# Side-chain substitutions in a minibinder against the IsdC NEAT domain

The target is the NEAT domain of iron-regulated surface determinant protein C (IsdC), a heme-binding protein of *Staphylococcus aureus*. The site spans strands, helical segments and loops, and combines aromatic and aliphatic side chains with polar and charged ones.

Target sequence: ADSGTLNYEVYKYNTNDTSIANDYFNKPAKYIKKNGKLYVQITVNHSHWITGMSIEGHKENIISKNTAKDERTSEFEVSKLNGKIDGKIDVYIDEKVNGKPFKYDHHYNITYKFNGPTDVAG

Starting sequence of the 87-residue binder: NSNLSISERFYKALDKEMKKLIAAYLKDPKDTKRLKKVFAEMMEKLSKIAQEPPKNDEEGDQQLGLIQIIPSLVAHFRALIAKIEAQ

In silico complex, binder last:
């Protein structure tokens, strides 16, 4: 099939250990094969905290937003739908918590573990 | 102490501050002004630790988990205050 759902988990970079960032990634993802290329579509929650994402050096292509849920869906070209693929995530939080400023700003590597169908070019 | 991670220092502070909040509650569970003051001091200390620059990606990942805890603490505390004030 040229499209479908895609199970995945976000690991700490180069490990089999689930990243805390995984909590921001809604499951499942979707995959699409088009023009001979593979794409994944990933929805994140807390979208305003997740200020950037890339997979295999490809920056996200934002294809939809749901501001009521603070979610966005982004598309990425990928080399495969099964196995580990590295990416980067940018997290920036600048909010008030209990009336006081709270800031977090960290950019780090993560590893996606995709468990997709093996019969779709992968 | 200088060898403790951000996460380790956060949880040590959380334990210490939770003991203060519990003690204030047991002394006078209806004094919500005092409870709010103790909780505000707790949140200031925890937020300061949670905002420290991480040394590496592992510490940054753990720190993100701490950041998730803080809103949960605020929500639970607000629910506690609301319950007390409804009495």
């Amino acid at each position: 099939a040229d499209s479908g759902t895609l199970n995945y988990e976000v690991y700490k970079y180069n490990t089999n250990d689930t990243s805390i960032a995984n909590d921001y990634f809604n499951k499942p993802a979707k995959y699409i094969k088009k023009n001979g290329k593979l794409y994944v579509q990933i929805t994140v929650n807390h979208s305003h905290w997740i200020t950037g994402m890339s997979i295999e050096g490809h920056k996200e292509n934002i294809i939809s937003k749901n501001t009521a849920k603070d979610e966005r869906t982004s598309e990425f070209e990928v080399s495969k739908l099964n196995g580990k693929i590295d990416g980067k995530i940018d997290v920036y939080i600048d909010e008030k918590v209990n009336g006081k400023p709270f800031k977090y700003d960290h950019h780090y590597n993560i590893t996606y573990k995709f468990n997709g169908p093996t019969d779709v070019a992968g | 102490n200088s060898n403790l991670s951000i996460s380790e220092r956060f949880y040590k502070a959380l334990d210490k501050e939770m003991k203060k909040l519990i003690a204030a509650y047991l002394k006078d569970p209806k004094d919500t002004k005092r409870l709010k003051k103790v909780f505000a001091e707790m949140m200031e200390k925890l937020s300061k630790i949670a905002q420290e620059p991480p040394k590496n990606d592992e510490e940054g990942d753990q720190q993100l988990g701490l950041i998730q805890i803080i809103p949960s603490l605020v929500a639970h505390f607000r629910a506690l205050i609301a319950k007390i004030e409804a009495q």

Every structure and binding outcome described here is computed rather than measured. Each trial makes one or more substitutions in the best design so far, called the reference.

## Helix 3 and the preceding loop

Following L64V in trial 1, the binder is predicted to bind less tightly than the starting design. Binder Leu64 rests against target Ile20, Ala21, Tyr24, Val91 and Tyr104, whereas the variant cannot be placed reliably. The shorter, β-branched valine probably underfills this hydrophobic patch, and leucine is kept.

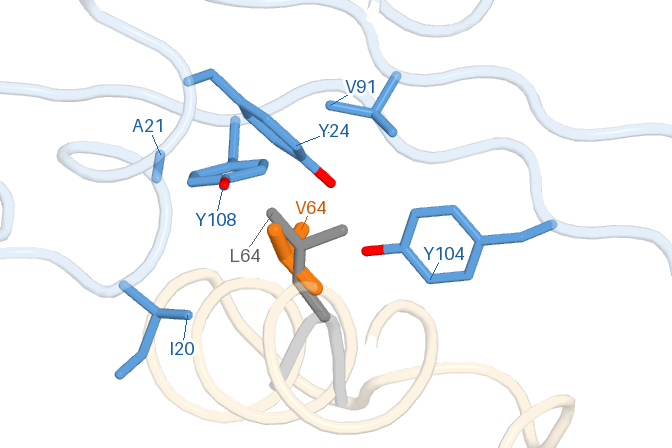
L64V beside target Ile20, Tyr24 and Tyr104, with the old side chain in gray, the new one in orange and target residues in blue. Only one of the repeated predictions is pictured each time, with dashes for its possible hydrogen bonds; the discussion ignores those that don't recur across predictions.

In trial 2, E44W+G65Q+I67V seems to hurt predicted binding. Binder Glu44 and Gly65 only graze target Lys100 and Ile20, respectively, while binder Ile67 lies against target Ile93, Phe102 and Tyr104. The variant gives no dependable complex and is dropped. Shortening residue 67 may weaken hydrophobic packing, but the effects cannot be separated.

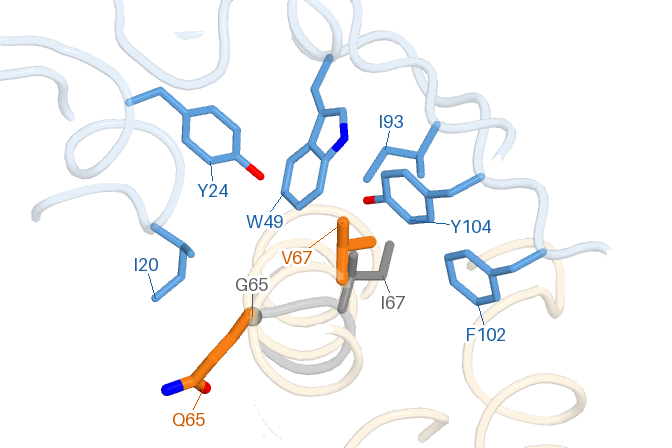
I67V and G65Q near target Ile20, Ile93, Phe102 and Tyr104.

Against the reference, P54A in trial 3 likely loses on predicted binding. Pro54, in the binder loop before helix 3, contacts target His106; with alanine, the binding arrangement becomes uncertain. Proline restricts the backbone and may help position the loop. The starting design remains the reference.

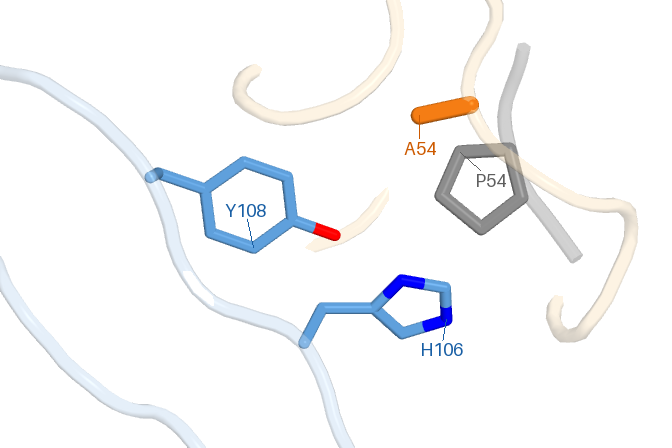
P54A beside target His106 and Tyr108.

In trial 4, L66F+I70L+R78Q within helix 3 strongly favors predicted binding, and this variant becomes the reference. Binder residues 66 and 78 have no persistent target contact before or after. Binder Ile70 touches target Val97 and Phe102, whereas Leu70 keeps only Phe102, and binder Val74 gains contact with target Asn98. These modest changes do not explain so large a gain, and no single substitution can be credited.

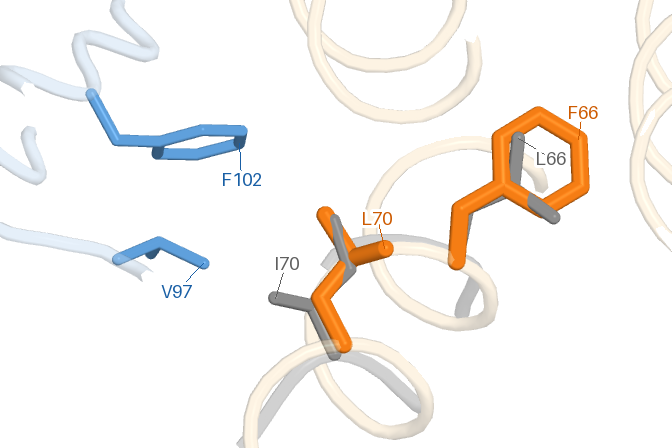
I70L and L66F, shown with target Val97 and Phe102.

## Helix 2 and the middle of helix 3

Following E41K in trial 5, the binder is expected to bind about as tightly as the reference. Neither side chain at this helix 2 position engages the target consistently, which may explain why charge reversal is tolerated. Some contacts of binder Gly60, Gln63 and Leu64 rearrange without evident benefit, and Glu41 is kept.

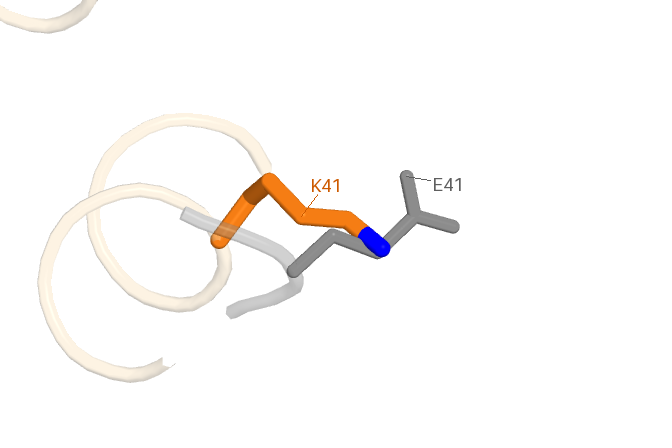
E41K on the binder, with no target residue near enough to draw.

In trial 6, Q68Y+L70Y+V74S appears to hurt predicted binding severely and is discarded. Binder Gln68 hydrogen-bonds to target Asp23 and Tyr24, but Tyr68 retains only the Asp23 bond. Binder residue 70 trades target Phe102 for Val97 and a backbone hydrogen bond to Asn98. Ser74 replaces valine's packing on that asparagine with a hydrogen bond. Binder Ser47 and Ala50 also leave Phe102, suggesting that new polar contacts do not compensate for poorer coverage of this ring.

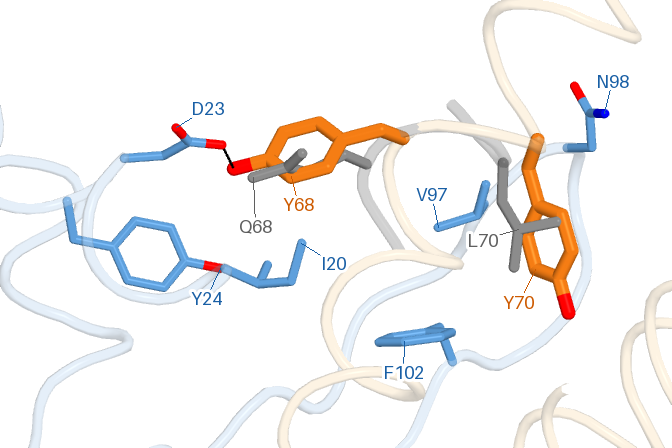
Q68Y and L70Y near target Asp23, Tyr24, Val97 and Phe102.

## The amino-terminal end of helix 3

Against the reference, D57F in trial 7 likely wins on predicted binding, though only slightly, and is carried forward. Binder Asp57 touches target Tyr108 and hydrogen-bonds to the Asn109 backbone. Phe57 instead lies against target Lys12, Tyr13 and Asn109, while the backbone hydrogen bond of binder Gly60 moves from target Tyr104 to Tyr108. The broader nonpolar surface may just outweigh the lost aspartate bond.

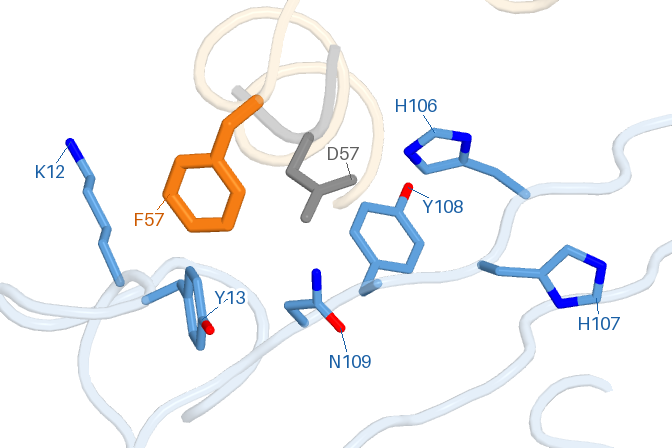
D57F among target Lys12, Tyr13, Tyr108 and Asn109.

In trial 8, D61W within the binding region strongly disfavors predicted binding. Binder Asp61 fits against target Lys12, Ser19 and Ile20, hydrogen-bonding to Ser19 and the Ile20 backbone. With tryptophan, no reliable placement emerges. The bulky indole probably cannot replace a compact hydrogen-bond acceptor, and Asp61 stays.

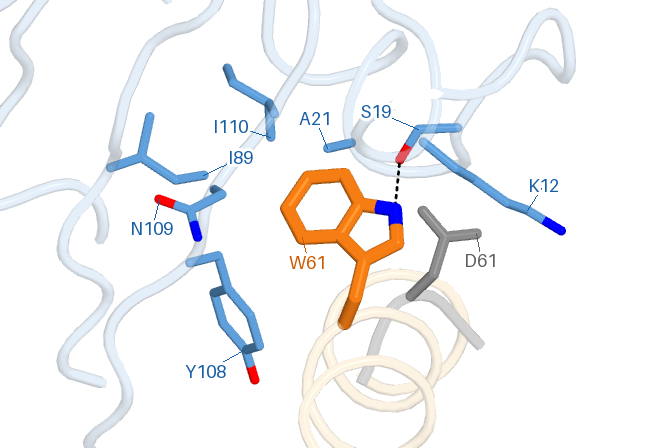
D61W near target Lys12, Ser19 and Tyr108.

Following P54A+F57D+Q68E in trial 9, the binder is predicted to bind less tightly, so the reference stands. Binder Ala54 still touches target His106, showing that this contact does not require proline. Binder Asp57 exchanges the phenylalanine's packing for hydrogen bonds to target His106 and the Asn109 backbone. Binder Glu68 puts a negative charge beside target Asp23, where glutamine offers a hydrogen bond. Repulsion is a plausible contributor, although earlier single substitutions also favor Pro54 and Phe57.

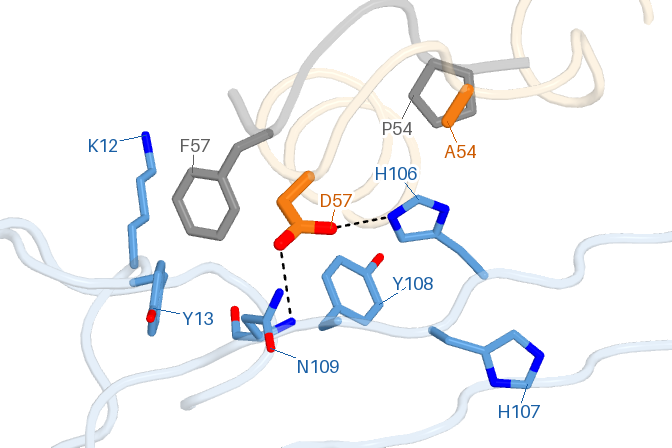
F57D and P54A near target Tyr13, His106 and Asn109.

## The aromatic surface and its polar border

In trial 10, M43L+F57N+I67M seems to hurt predicted binding greatly and is not retained. Binder Leu43, like methionine, contacts target Asn98. Binder Asn57 gives up target Lys12 and Tyr13 for Tyr108 and a hydrogen bond to the Asn109 backbone. Binder Met67 keeps target Ile93 and Phe102 but misses Trp49, which Ile67 reaches in the reference. Altered packing at either 57 or 67 could contribute, but neither is isolated.

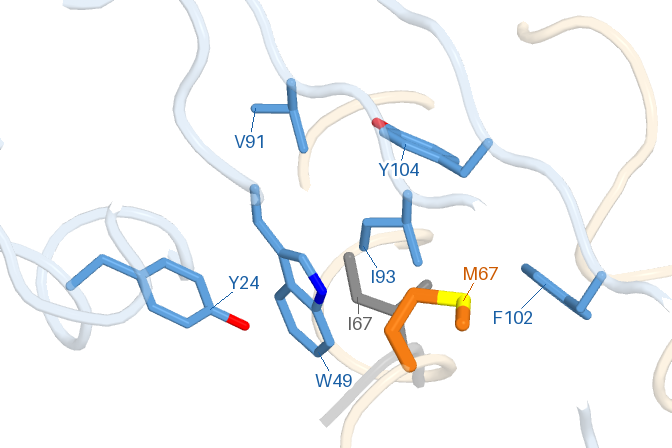
I67M among target Trp49, Ile93 and Phe102.

Against the reference, I67L in trial 11 likely wins on predicted binding and is adopted. Binder Leu67 preserves the contacts with target Trp49, Ile93 and Phe102 and adds Tyr104. Leucine matches isoleucine in size but branches farther from the backbone, a shape that apparently fits this aromatic cluster better and generally suits helices.

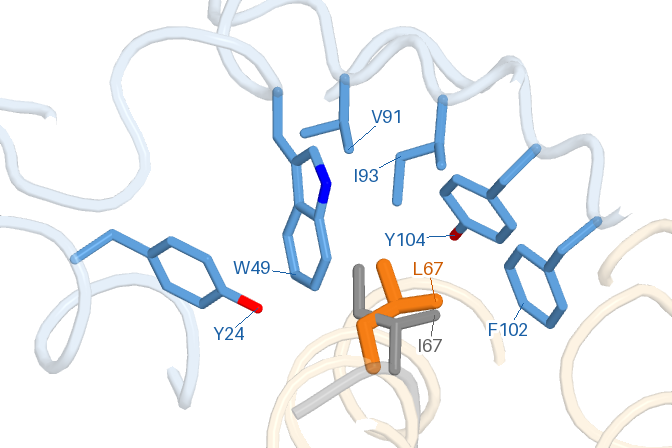
I67L among target Trp49, Ile93, Phe102 and Tyr104.

In trial 12, A50V within helix 2 has a roughly neutral influence on predicted binding. Both alanine and valine rest on target Phe102, and the added methyl groups find no new partner. The reference keeps Ala50.

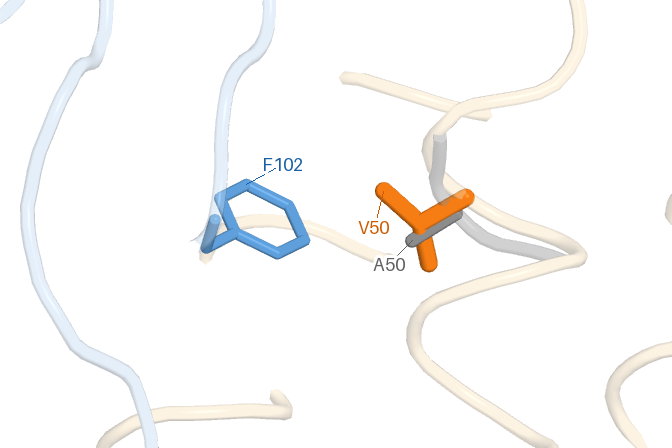
A50V beside target Phe102.

Following Q68F in trial 13, the binder is expected to bind far less tightly. Binder Phe68 touches target Asp23, Tyr24 and His46 but cannot form the glutamine's hydrogen bond to Asp23. Covering a carboxylate with a nonpolar ring is probably costly, and Gln68 is retained.

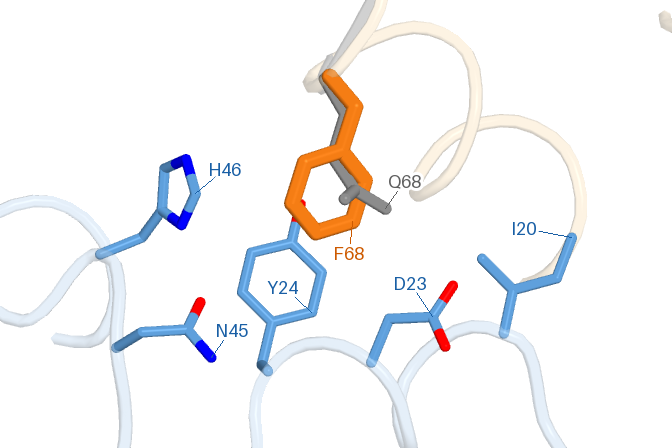
Q68F near target Asp23, Tyr24 and His46.

In trial 14, P71F appears to hurt predicted binding markedly. Binder Pro71 sits against target Trp49, and Phe71 additionally reaches Val97. Elsewhere, binder Leu64 gains target Val91, but binder Ala50 loses target Phe102, and the backbones of binder Gly60 and Leu64 lose their hydrogen bonds to target Tyr108 and Tyr24. The larger ring may shift the helix, and proline is kept.

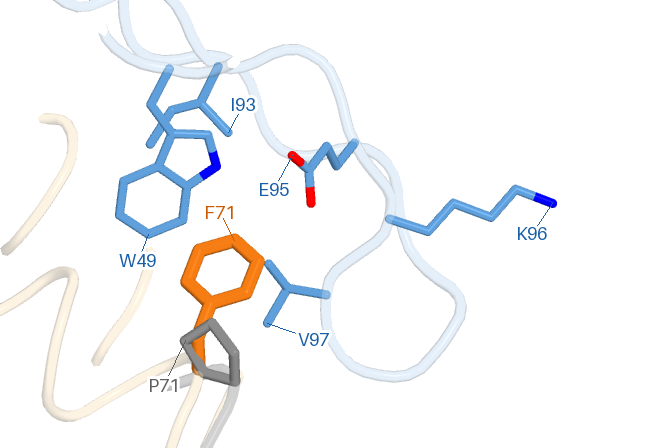
P71F beside target Trp49 and Val97.

Against the reference, D61Y in trial 15 likely loses on predicted binding by a wide margin and is rejected. The variant has no trustworthy bound arrangement. As with tryptophan, a large aromatic side chain probably cannot reproduce the hydrogen bonds from binder Asp61 to target Ser19 and Ile20.

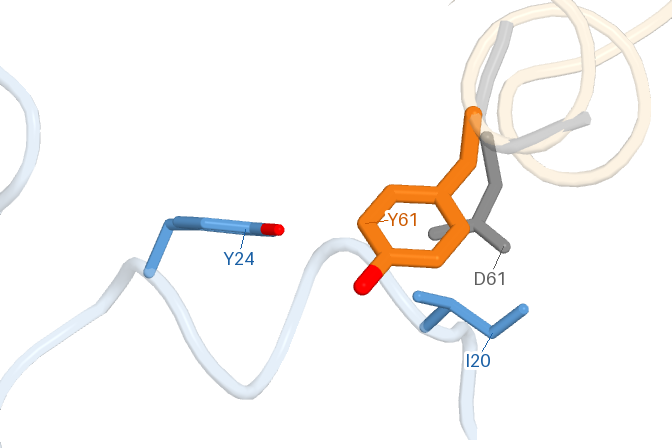
D61Y near target Ile20 and Tyr24, with the old binder overlaid on the new pose.

## The interface as a whole

The best design carries D57F+L66F+I67L+I70L+R78Q. Its interface is modelled with confidence, and its predicted binding is far better than that of the starting design.

Final sequence: NSNLSISERFYKALDKEMKKLIAAYLKDPKDTKRLKKVFAEMMEKLSKIAQEPPKNFEEGDQQLGFLQILPSLVAHFQALIAKIEAQ

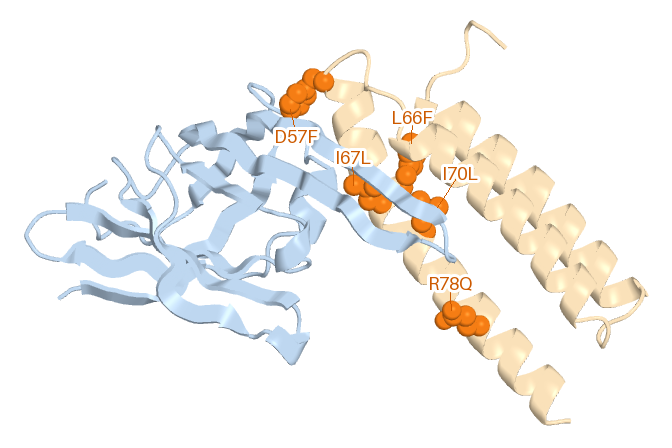
The final complex, with the target in pale blue, the binder in pale orange and side chains that differ from the start as orange spheres.

The predictions favor an interface carried mainly by binder helix 3, with leucines facing the target's hydrophobic surface. Leu64 covers target Ile20, Ala21, Tyr24 and Tyr108, and Leu67 meets target Trp49, Ile93, Phe102 and Tyr104. Binder Leu70 joins Ser47, Ala50 and Gln51 around target Phe102, although its own contribution is untested. Phenylalanine at binder position 57 adds a slight advantage, and proline is preferred to alanine at 54 and to phenylalanine at 71.

The polar border favors matching chemistry: binder Asp61 for target Ser19 and the Ile20 backbone, and binder Gln68 as a neutral hydrogen-bond donor to target Asp23. The predictions argue against shortening binder residue 64, placing large aromatics at 61, or putting a nonpolar ring at 68. Less directly, they also disfavor tyrosine or glutamate at 68 and valine or methionine at 67.